The target is AP-4-A phosphorylase from the Microgenomates group.

Target sequence: MHNHAPHNYNCPLCLAIQGIESDATMMKQADIFYRDDLVMAAINSKFIGNNPGHIIVFPVTHYENLYDLPEKEGNRIMNIAKEITLALKEIRKCDGTMILQNNEPASGQHAFHYHLHIFPRFEGDELHANMSDSRVATPEERKPFSSAMKEYFNK

Starting nanobody, numbered sequentially along the chain: QVQLVETGGGLVQAGGSLRLSCAASGNNFSDYDMGWFRQAPGKQRELVAAINSNGRAGYADSVKGRFTISRDNTKGSVYLQMNSLKPEDTAVYYCAAPPSSPDSFAWAYWGRGTQVTVSS

Co-folded model of the target and the binder:
Amino acid sequence: MHNHAPHNYNCPLCLAIQGIESDATMMKQADIFYRDDLVMAAINSKFIGNNPGHIIVFPVTHYENLYDLPEKEGNRIMNIAKEITLALKEIRKCDGTMILQNNEPASGQHAFHYHLHIFPRFEGDELHANMSDSRVATPEERKPFSSAMKEYFNK
Amino acid sequence: QVQLVETGGGLVQAGGSLRLSCAASGNNFSDYDMGWFRQAPGKQRELVAAINSNGRAGYADSVKGRFTISRDNTKGSVYLQMNSLKPEDTAVYYCAAPPSSPDSFAWAYWGRGTQVTVSS
Repeated sequence: MHNHAPHNYNCPLCLAIQGIESDATMMKQADIFYRDDLVMAAINSKFIGNNPGHIIVFPVTHYENLYDLPEKEGNRIMNIAKEITLALKEIRKCDGTMILQNNEPASGQHAFHYHLHIFPRFEGDELHANMSDSRVATPEERKPFSSAMKEYFNK
Repeated sequence: QVQLVETGGGLVQAGGSLRLSCAASGNNFSDYDMGWFRQAPGKQRELVAAINSNGRAGYADSVKGRFTISRDNTKGSVYLQMNSLKPEDTAVYYCAAPPSSPDSFAWAYWGRGTQVTVSS
């Protein structure tokens, strides 16, 4: 067992899954553009480098990391990630897509609920060099990205 | 752990300017992203500006072009320069920080707030 969440962890993703908007979670309900019985997807609350509006996909049941993630949730996450990457190609006209997922603090995990990051990539965007250069985006900054994804997934 | 204290609030006429300061005490201030929130009476607290450890900044639409967030990591301070103030900017202003991590989704540390009142 390789879990790092403190005792009585108040998971910000679980709060968002429950529909709660508060200081304990940066995620707004407006950021969420997809949900089914197993997974949820939203615009990330932080922008990294010059890459605004990337996506996270996460299970609706709390699993801290990949080691705890059941096969059924893992399969659904990858199926939805495929659809999201195709949506990004259409909406963002990106030159590629990148997926990453962190397990344990040494890798950079600090929200202890499994989540898969999906980035639209552009030639020369320098994302790898700027991976540690994140900032919190305001809800207004996130809105154009979530609105575009909602339109795609509500067709 | 970090403790945050806001100063610089007060009464100002519409069209005026005010500069808020947030003093941070504790270890490793330079590692933290910082934000300014405001809460008007009867309203939810809203993020108006955020700045990361490298100085990258973002703003709410309602303040963009009028407010500037900045930081001085040597002094352990974050600032909000508020220009062209409007009566709707009247609120208690709070500085806040998440844990030091790009993979964090919670605001963990909060100041006690400072009142800004903009008279018409």

All structures and outcomes here are computed predictions, and nothing has been measured in the laboratory.

## Trial 1: Gly58Asn

For binding to the target, Gly58Asn is predicted to be very harmful. The CDR2 glycine only grazes the target's Arg135, Thr138 and Glu141, whereas asparagine hydrogen-bonds to Glu141 and the Val136 backbone. However, the binder's Tyr59 loses its backbone hydrogen bond to target Thr138, and its Arg56 stops packing on target Asp133 and nears the like-charged Arg135. The added side chain seems to displace its neighbours, so the starting sequence remains the working design.

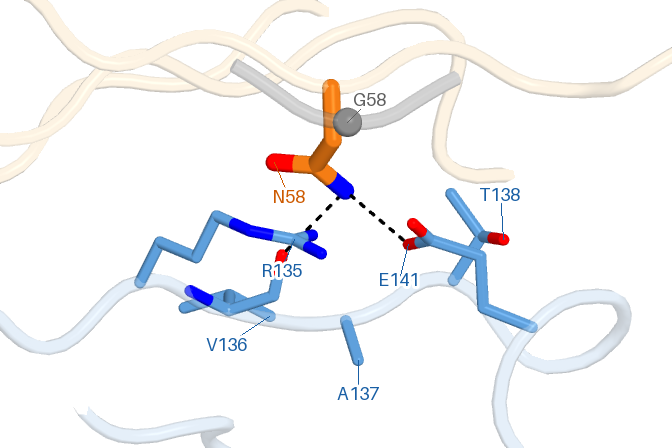
Gly58Asn beside target Arg135, Val136, Thr138 and Glu141, with the old side chain gray, the new one orange and target residues blue. Here and below, any dashes link polar atoms that lie close in one sampled model; the text follows the consensus of the predictions, so the two can differ.

## Trial 2: Ala108Ser

Introduced into the working design, Ala108Ser produces a predicted gain in binding and is carried forward. Neither residue at this CDR3 position makes a steady contact with the target, so the contacts do not explain the gain.

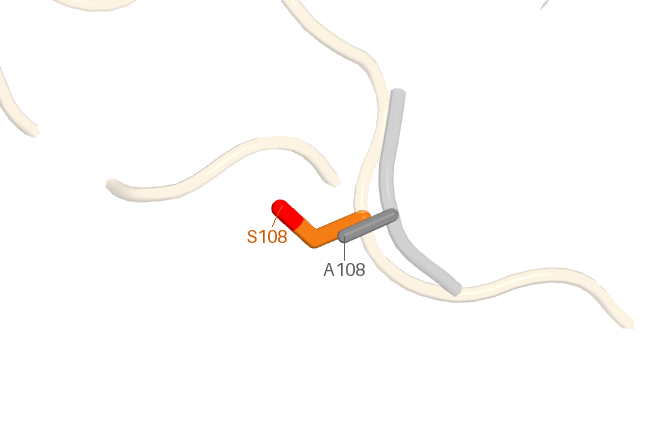
Ala108Ser, with no target residue close enough to be drawn.

## Trial 3: Pro98Phe

With Pro98Phe in place, the binder is expected to bind far more loosely. The CDR3 proline packs against the target's Met26, and phenylalanine keeps that contact while adding Lys46 and Val136. The extra packing may not compensate for losing proline's restraint on the loop backbone. Proline stays.

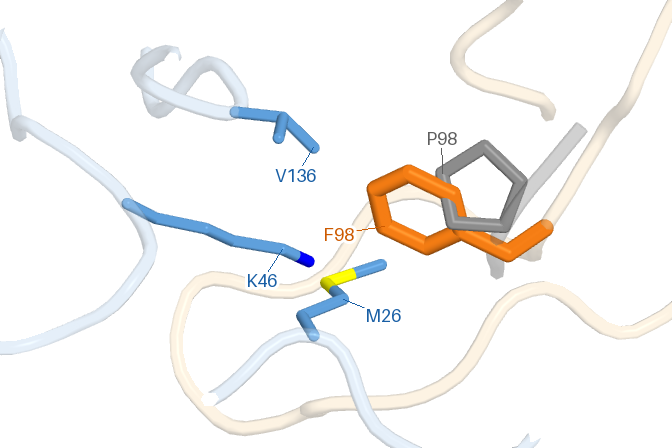
Pro98Phe with target Met26, Lys46 and Val136.

## Trial 4: Ser104Leu

The modelled complex bearing Ser104Leu is likely looser than that of the working design. The CDR3 serine lightly brushes the target's Met26 and Lys46. Leucine packs against target His110, while the neighbouring binder residue Asp103 loses its packing on target Gln109. A larger side chain may unsettle this stretch of the loop, and the substitution is dropped.

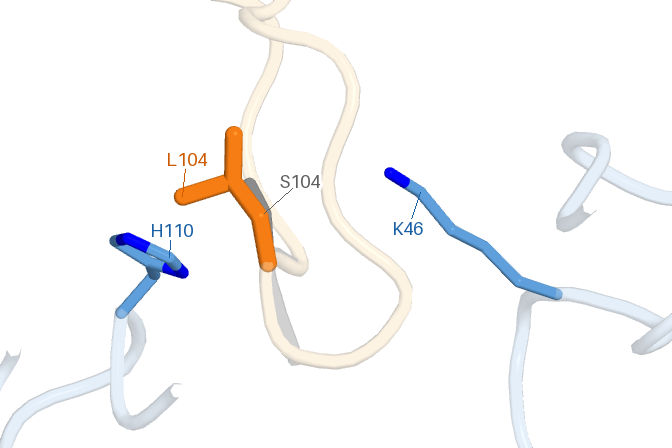
Ser104Leu with target Lys46 and His110.

## Trial 5: Phe105Ile

Against the target, the Phe105Ile form is predicted to perform worse than the working design. The CDR3 phenylalanine sits among the target's Pro12, Leu13, Ile56, Ala111 and His115, and shares a backbone hydrogen bond with Met26. Isoleucine keeps that bond but reaches neither Ile56 nor His115, and the binder's Asp103 also stops packing on His115. A short, branched side chain probably fits this largely hydrophobic pocket poorly, and it is not kept.

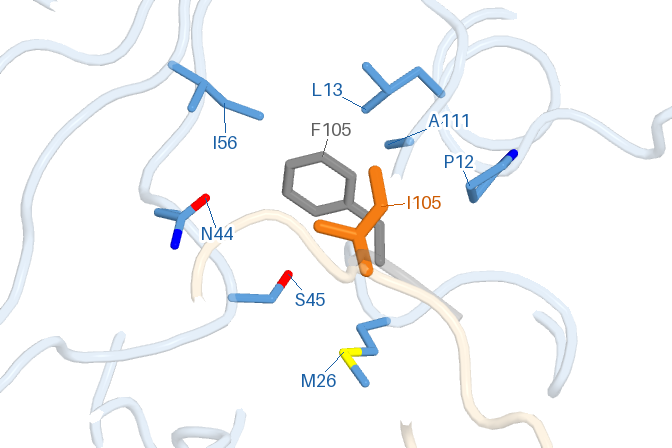
Phe105Ile with target Pro12, Leu13, Met26, Ile56 and Ala111.

## Trial 6: Pro98Arg

As far as predicted binding goes, Pro98Arg is highly detrimental and is discarded. Proline rests against the target's Met26, but the arginine variant cannot be placed reliably on the target, so its contacts are unknown. As with phenylalanine, losing the compact, rigid ring is a plausible cause.

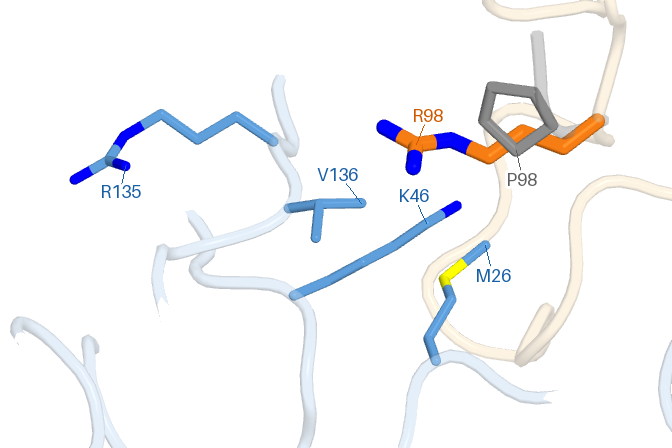
Pro98Arg with target Met26, Lys46, Arg135 and Val136.

## Trial 7: Asp33Ser

For binding to the target, Asp33Ser is computed to be harmful. The CDR1 aspartate forms a salt bridge with the target's Lys46, whereas the shorter, uncharged serine only skims target Ser134. Loss of the charge pair is the likely reason, and aspartate is retained.

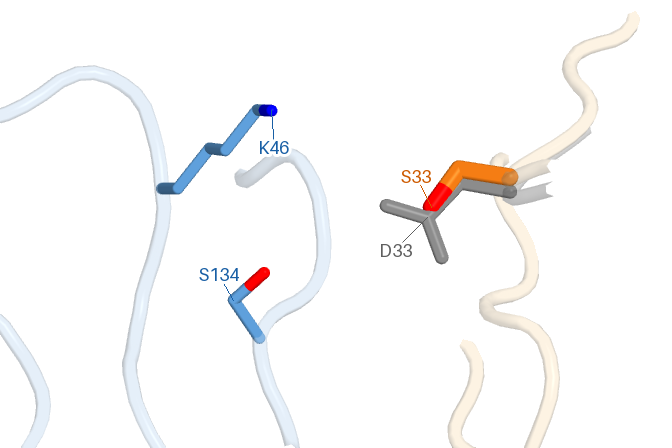
Asp33Ser with target Lys46 and Ser134.

## Trial 8: Gly58Met

Placed in the working design, Gly58Met produces a predicted loss in binding. Unlike glycine, methionine packs on the target's Thr138, but the binder's Leu47 loses its own contact there. The binder's Arg56 gives up its hydrogen bond to target Asn50 and its packing on Asp133, and again approaches Arg135. New hydrogen bonds from CDR3 apparently do not make up for this. Polar and nonpolar replacements both disturb Arg56, suggesting little room for a side chain, so glycine stays.

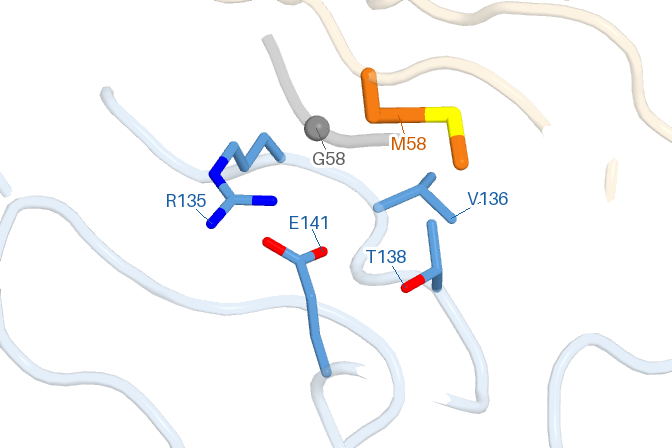
Gly58Met with target Arg135, Val136, Thr138 and Glu141.

## Trial 9: Asp103Phe

Once it carries Asp103Phe, the binder is predicted to hold the target much more loosely. The CDR3 aspartate hydrogen-bonds to the target's His115 and His117 and to the backbone of His110 and Ala111, and packs on Gln109 and His115. Phenylalanine loses these bonds and lies against target Leu100, His117 and Met131. Hydrophobic packing appears to be a poor exchange for this polar network, and the substitution is set aside.

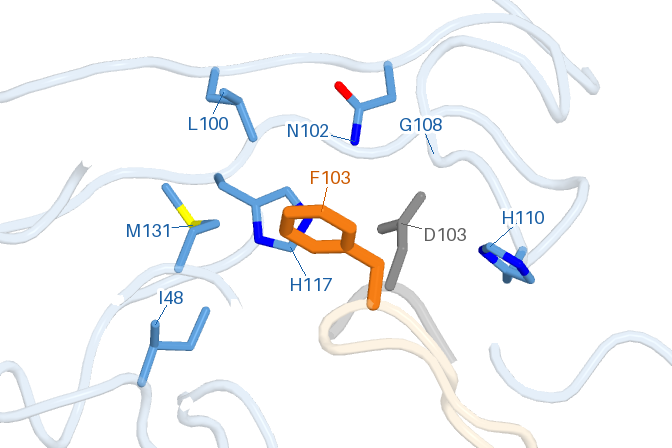
Asp103Phe with target Leu100, His110, His117 and Met131.

## Trial 10: Ser104Asn

The complex with Ser104Asn is expected to be looser than with the working design. Like serine, asparagine makes only glancing contact with the target's Met26 and Lys46, so the contacts give no explanation. Together with the leucine result, this suggests a preference for a small residue, and serine remains.

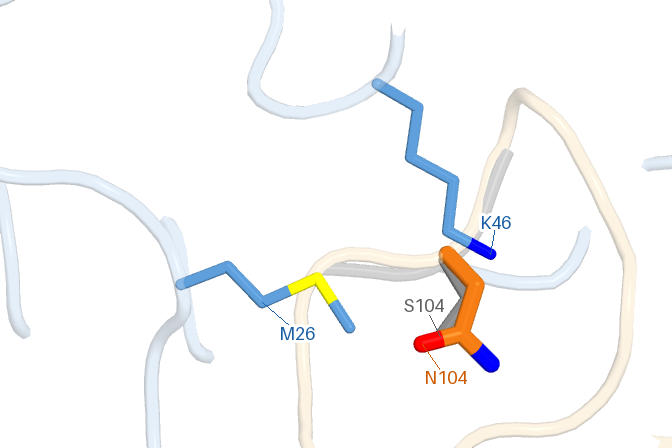
Ser104Asn with target Met26 and Lys46.

## Trial 11: Ala57Pro

The Ala57Pro form is predicted to bind less well than the working design and is not kept. Both residues at this CDR2 position just graze the target's Arg135, and the binder's Ser104 gains a hydrogen bond to target Lys46. These contacts do not account for the loss, though proline may strain the local backbone.

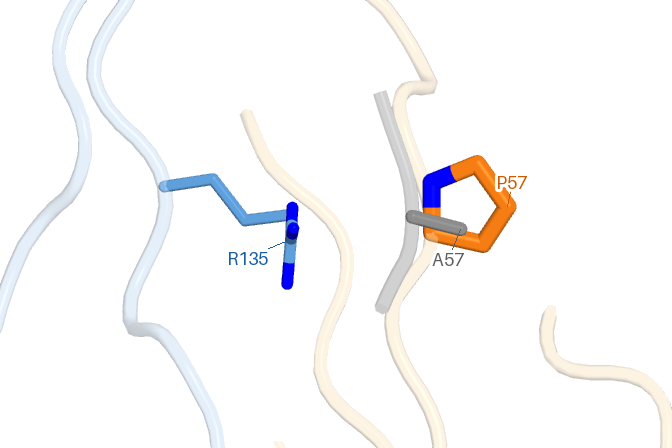
Ala57Pro with target Arg135.

## Trial 12: Ala106Glu

In terms of predicted binding, Ala106Glu is beneficial and joins Ala108Ser in the working design. The CDR3 alanine scarcely reaches the target's Ala24 and Met26, while the longer glutamate packs on Ala24. The binder's Asp103 stops packing on target His115 but adds a hydrogen bond to the Ala111 backbone, and its Ser104 gains one to target Lys46. Glutamate may help seat the loop, although the Ser104 bond also appears in unfavorable variants and is unlikely to suffice alone.

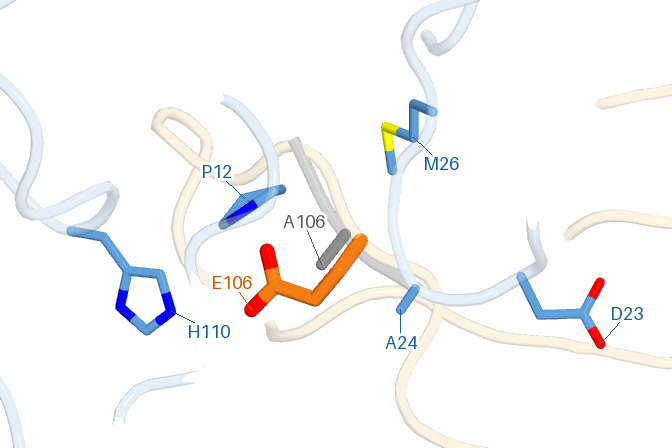
Ala106Glu with target Pro12, Asp23, Ala24, Met26 and His110.

## Trial 13: Pro98Glu

For binding to the target, Pro98Glu is modelled as harmful. Glutamate preserves the packing on the target's Met26, and some packing is gained elsewhere, but the binder's adjacent Pro99 loses contact with target His110. Aromatic, basic and acidic replacements all fare worse, which points to a role for proline in shaping the loop. It is retained.

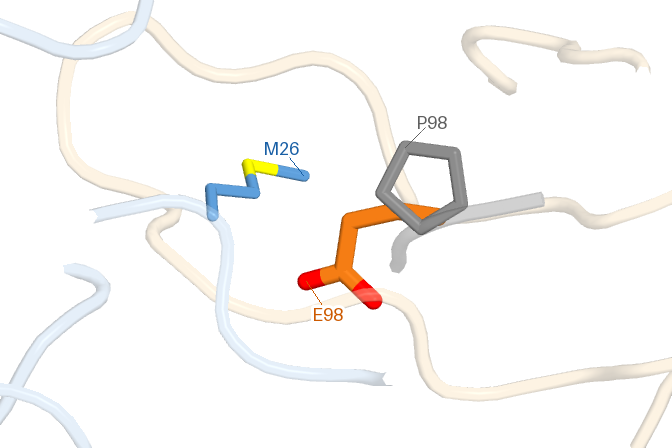
Pro98Glu with target Met26.

## Trial 14: Arg56Tyr

Introduced into the working design, Arg56Tyr lowers predicted binding. The CDR2 arginine forms a salt bridge with the target's Asp133, hydrogen-bonds to Asn50 and packs on Gly49 and Asp133. Tyrosine trades these for packing and a hydrogen bond with target Arg135. An unfavorable approach between binder Glu46 and target Glu140 also disappears, but the arginine's contacts seem to matter more, and it stays.

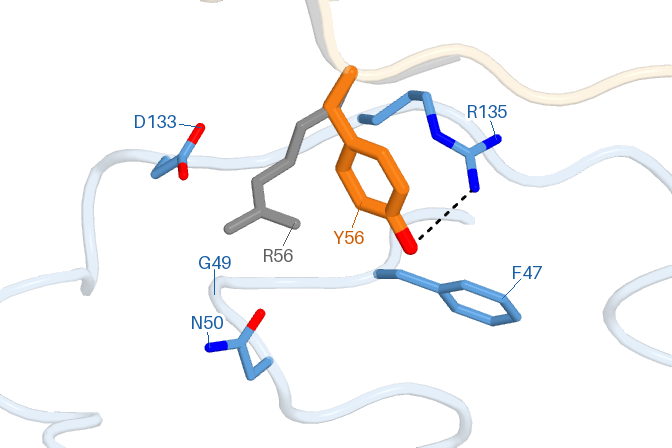
Arg56Tyr with target Gly49, Asn50, Asp133 and Arg135.

## Trial 15: Ser101Ala

With Ser101Ala, the binder is expected to bind about as before. Both residues at this CDR3 position pack on the target's His110 and hydrogen-bond to Lys46 through their backbone, while the binder's Asp103 exchanges some nearby contacts for others. The serine hydroxyl thus appears dispensable, but the working design is left unchanged.

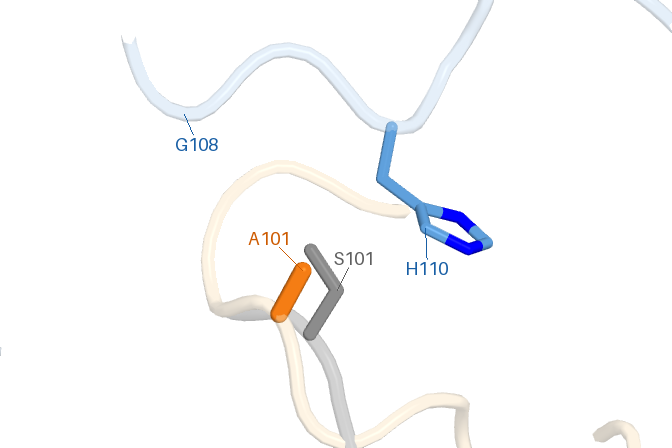
Ser101Ala with target Gly108 and His110.

## Trial 16: Phe105Met

The modelled complex bearing Phe105Met is likely tighter than that of the working design, and the substitution is carried forward. Methionine preserves the packing on the target's Pro12, Leu13, Ala111 and His115 and the backbone bond with Met26, and the binder's Glu106 gains a hydrogen bond to target His110. Like isoleucine, methionine loses target Ile56, so that contact seems unnecessary. Its long, flexible chain still reaches His115 and may adapt better to the pocket.

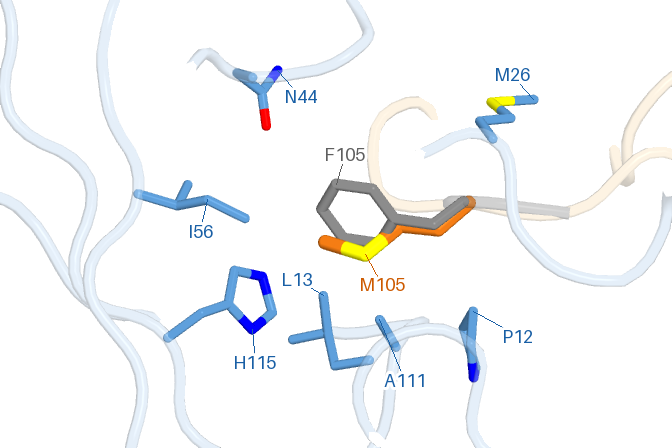
Phe105Met with target Pro12, Leu13, Met26, Ile56, Ala111 and His115.

## Trial 17: Pro102Ile

Against the target, the Pro102Ile form is predicted to do worse than the working design and is dropped. Isoleucine keeps this CDR3 position's backbone hydrogen bond to the target's Lys46 and adds packing on Ser132 and Ser134. The contacts do not explain the loss, which may reflect a less rigid loop.

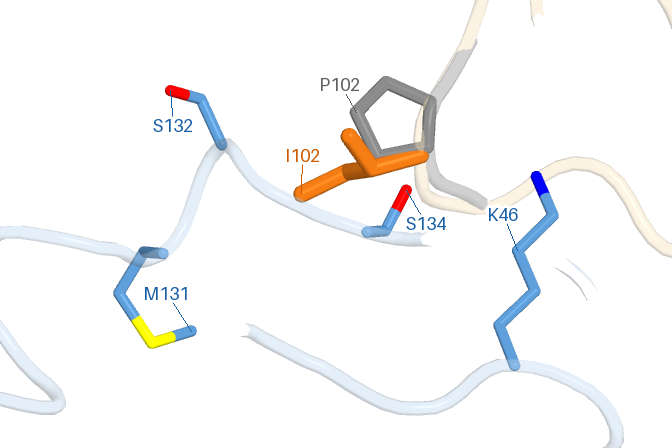
Pro102Ile with target Lys46, Met131, Ser132 and Ser134.

## The resulting design

The best design is Phe105Met+Ala106Glu+Ala108Ser. It has a confidently modelled interface and is predicted to bind far better than the starting nanobody.

Final sequence: QVQLVETGGGLVQAGGSLRLSCAASGNNFSDYDMGWFRQAPGKQRELVAAINSNGRAGYADSVKGRFTISRDNTKGSVYLQMNSLKPEDTAVYYCAAPPSSPDSMEWSYWGRGTQVTVSS

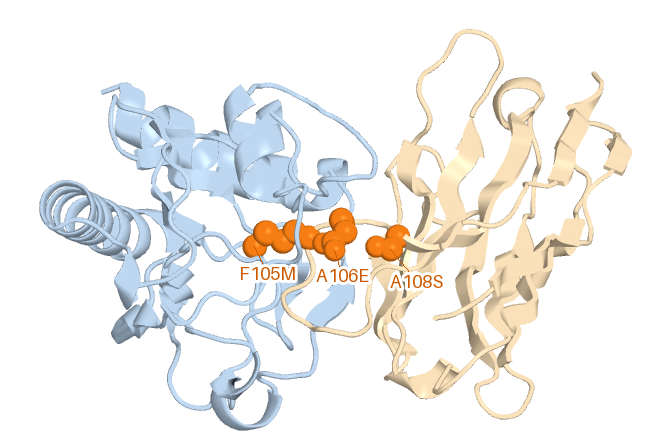
The whole final complex, with the target pale blue, the binder pale orange and the side chains that differ from the start as orange spheres.

## What the target wants from a binder

The predictions favor an interface carried by CDR3 and CDR2. In CDR3, they favor aspartate at 103 for hydrogen bonds around the target's His110, Ala111 and His115, and a long, flexible hydrophobe at 105 for the pocket by target Pro12 and Leu13. Glutamate at binder position 106 suits target Ala24 and His110, and serine at 108 helps without steady contact. Prolines are preferred at binder positions 98 and 102, and a small residue at 104, while 101 accepts serine or alanine.

In CDR2, they favor glycine at 58 and arginine at 56, paired with the target's Asp133. The binder's Asn52, Asn54, Tyr59, Trp107 and framework residues such as Arg45 also contact the target but are untested. Aspartate is preferred over serine at binder position 33, although its salt bridge is not a feature of the final model.

The predictions argue against proline at binder position 57, isoleucine at 105 and aromatic replacements for the charges at 56 and 103. They also discourage adding bulk at 58, 98, 102 or 104, where new contacts with the target repeatedly come with weaker predicted binding.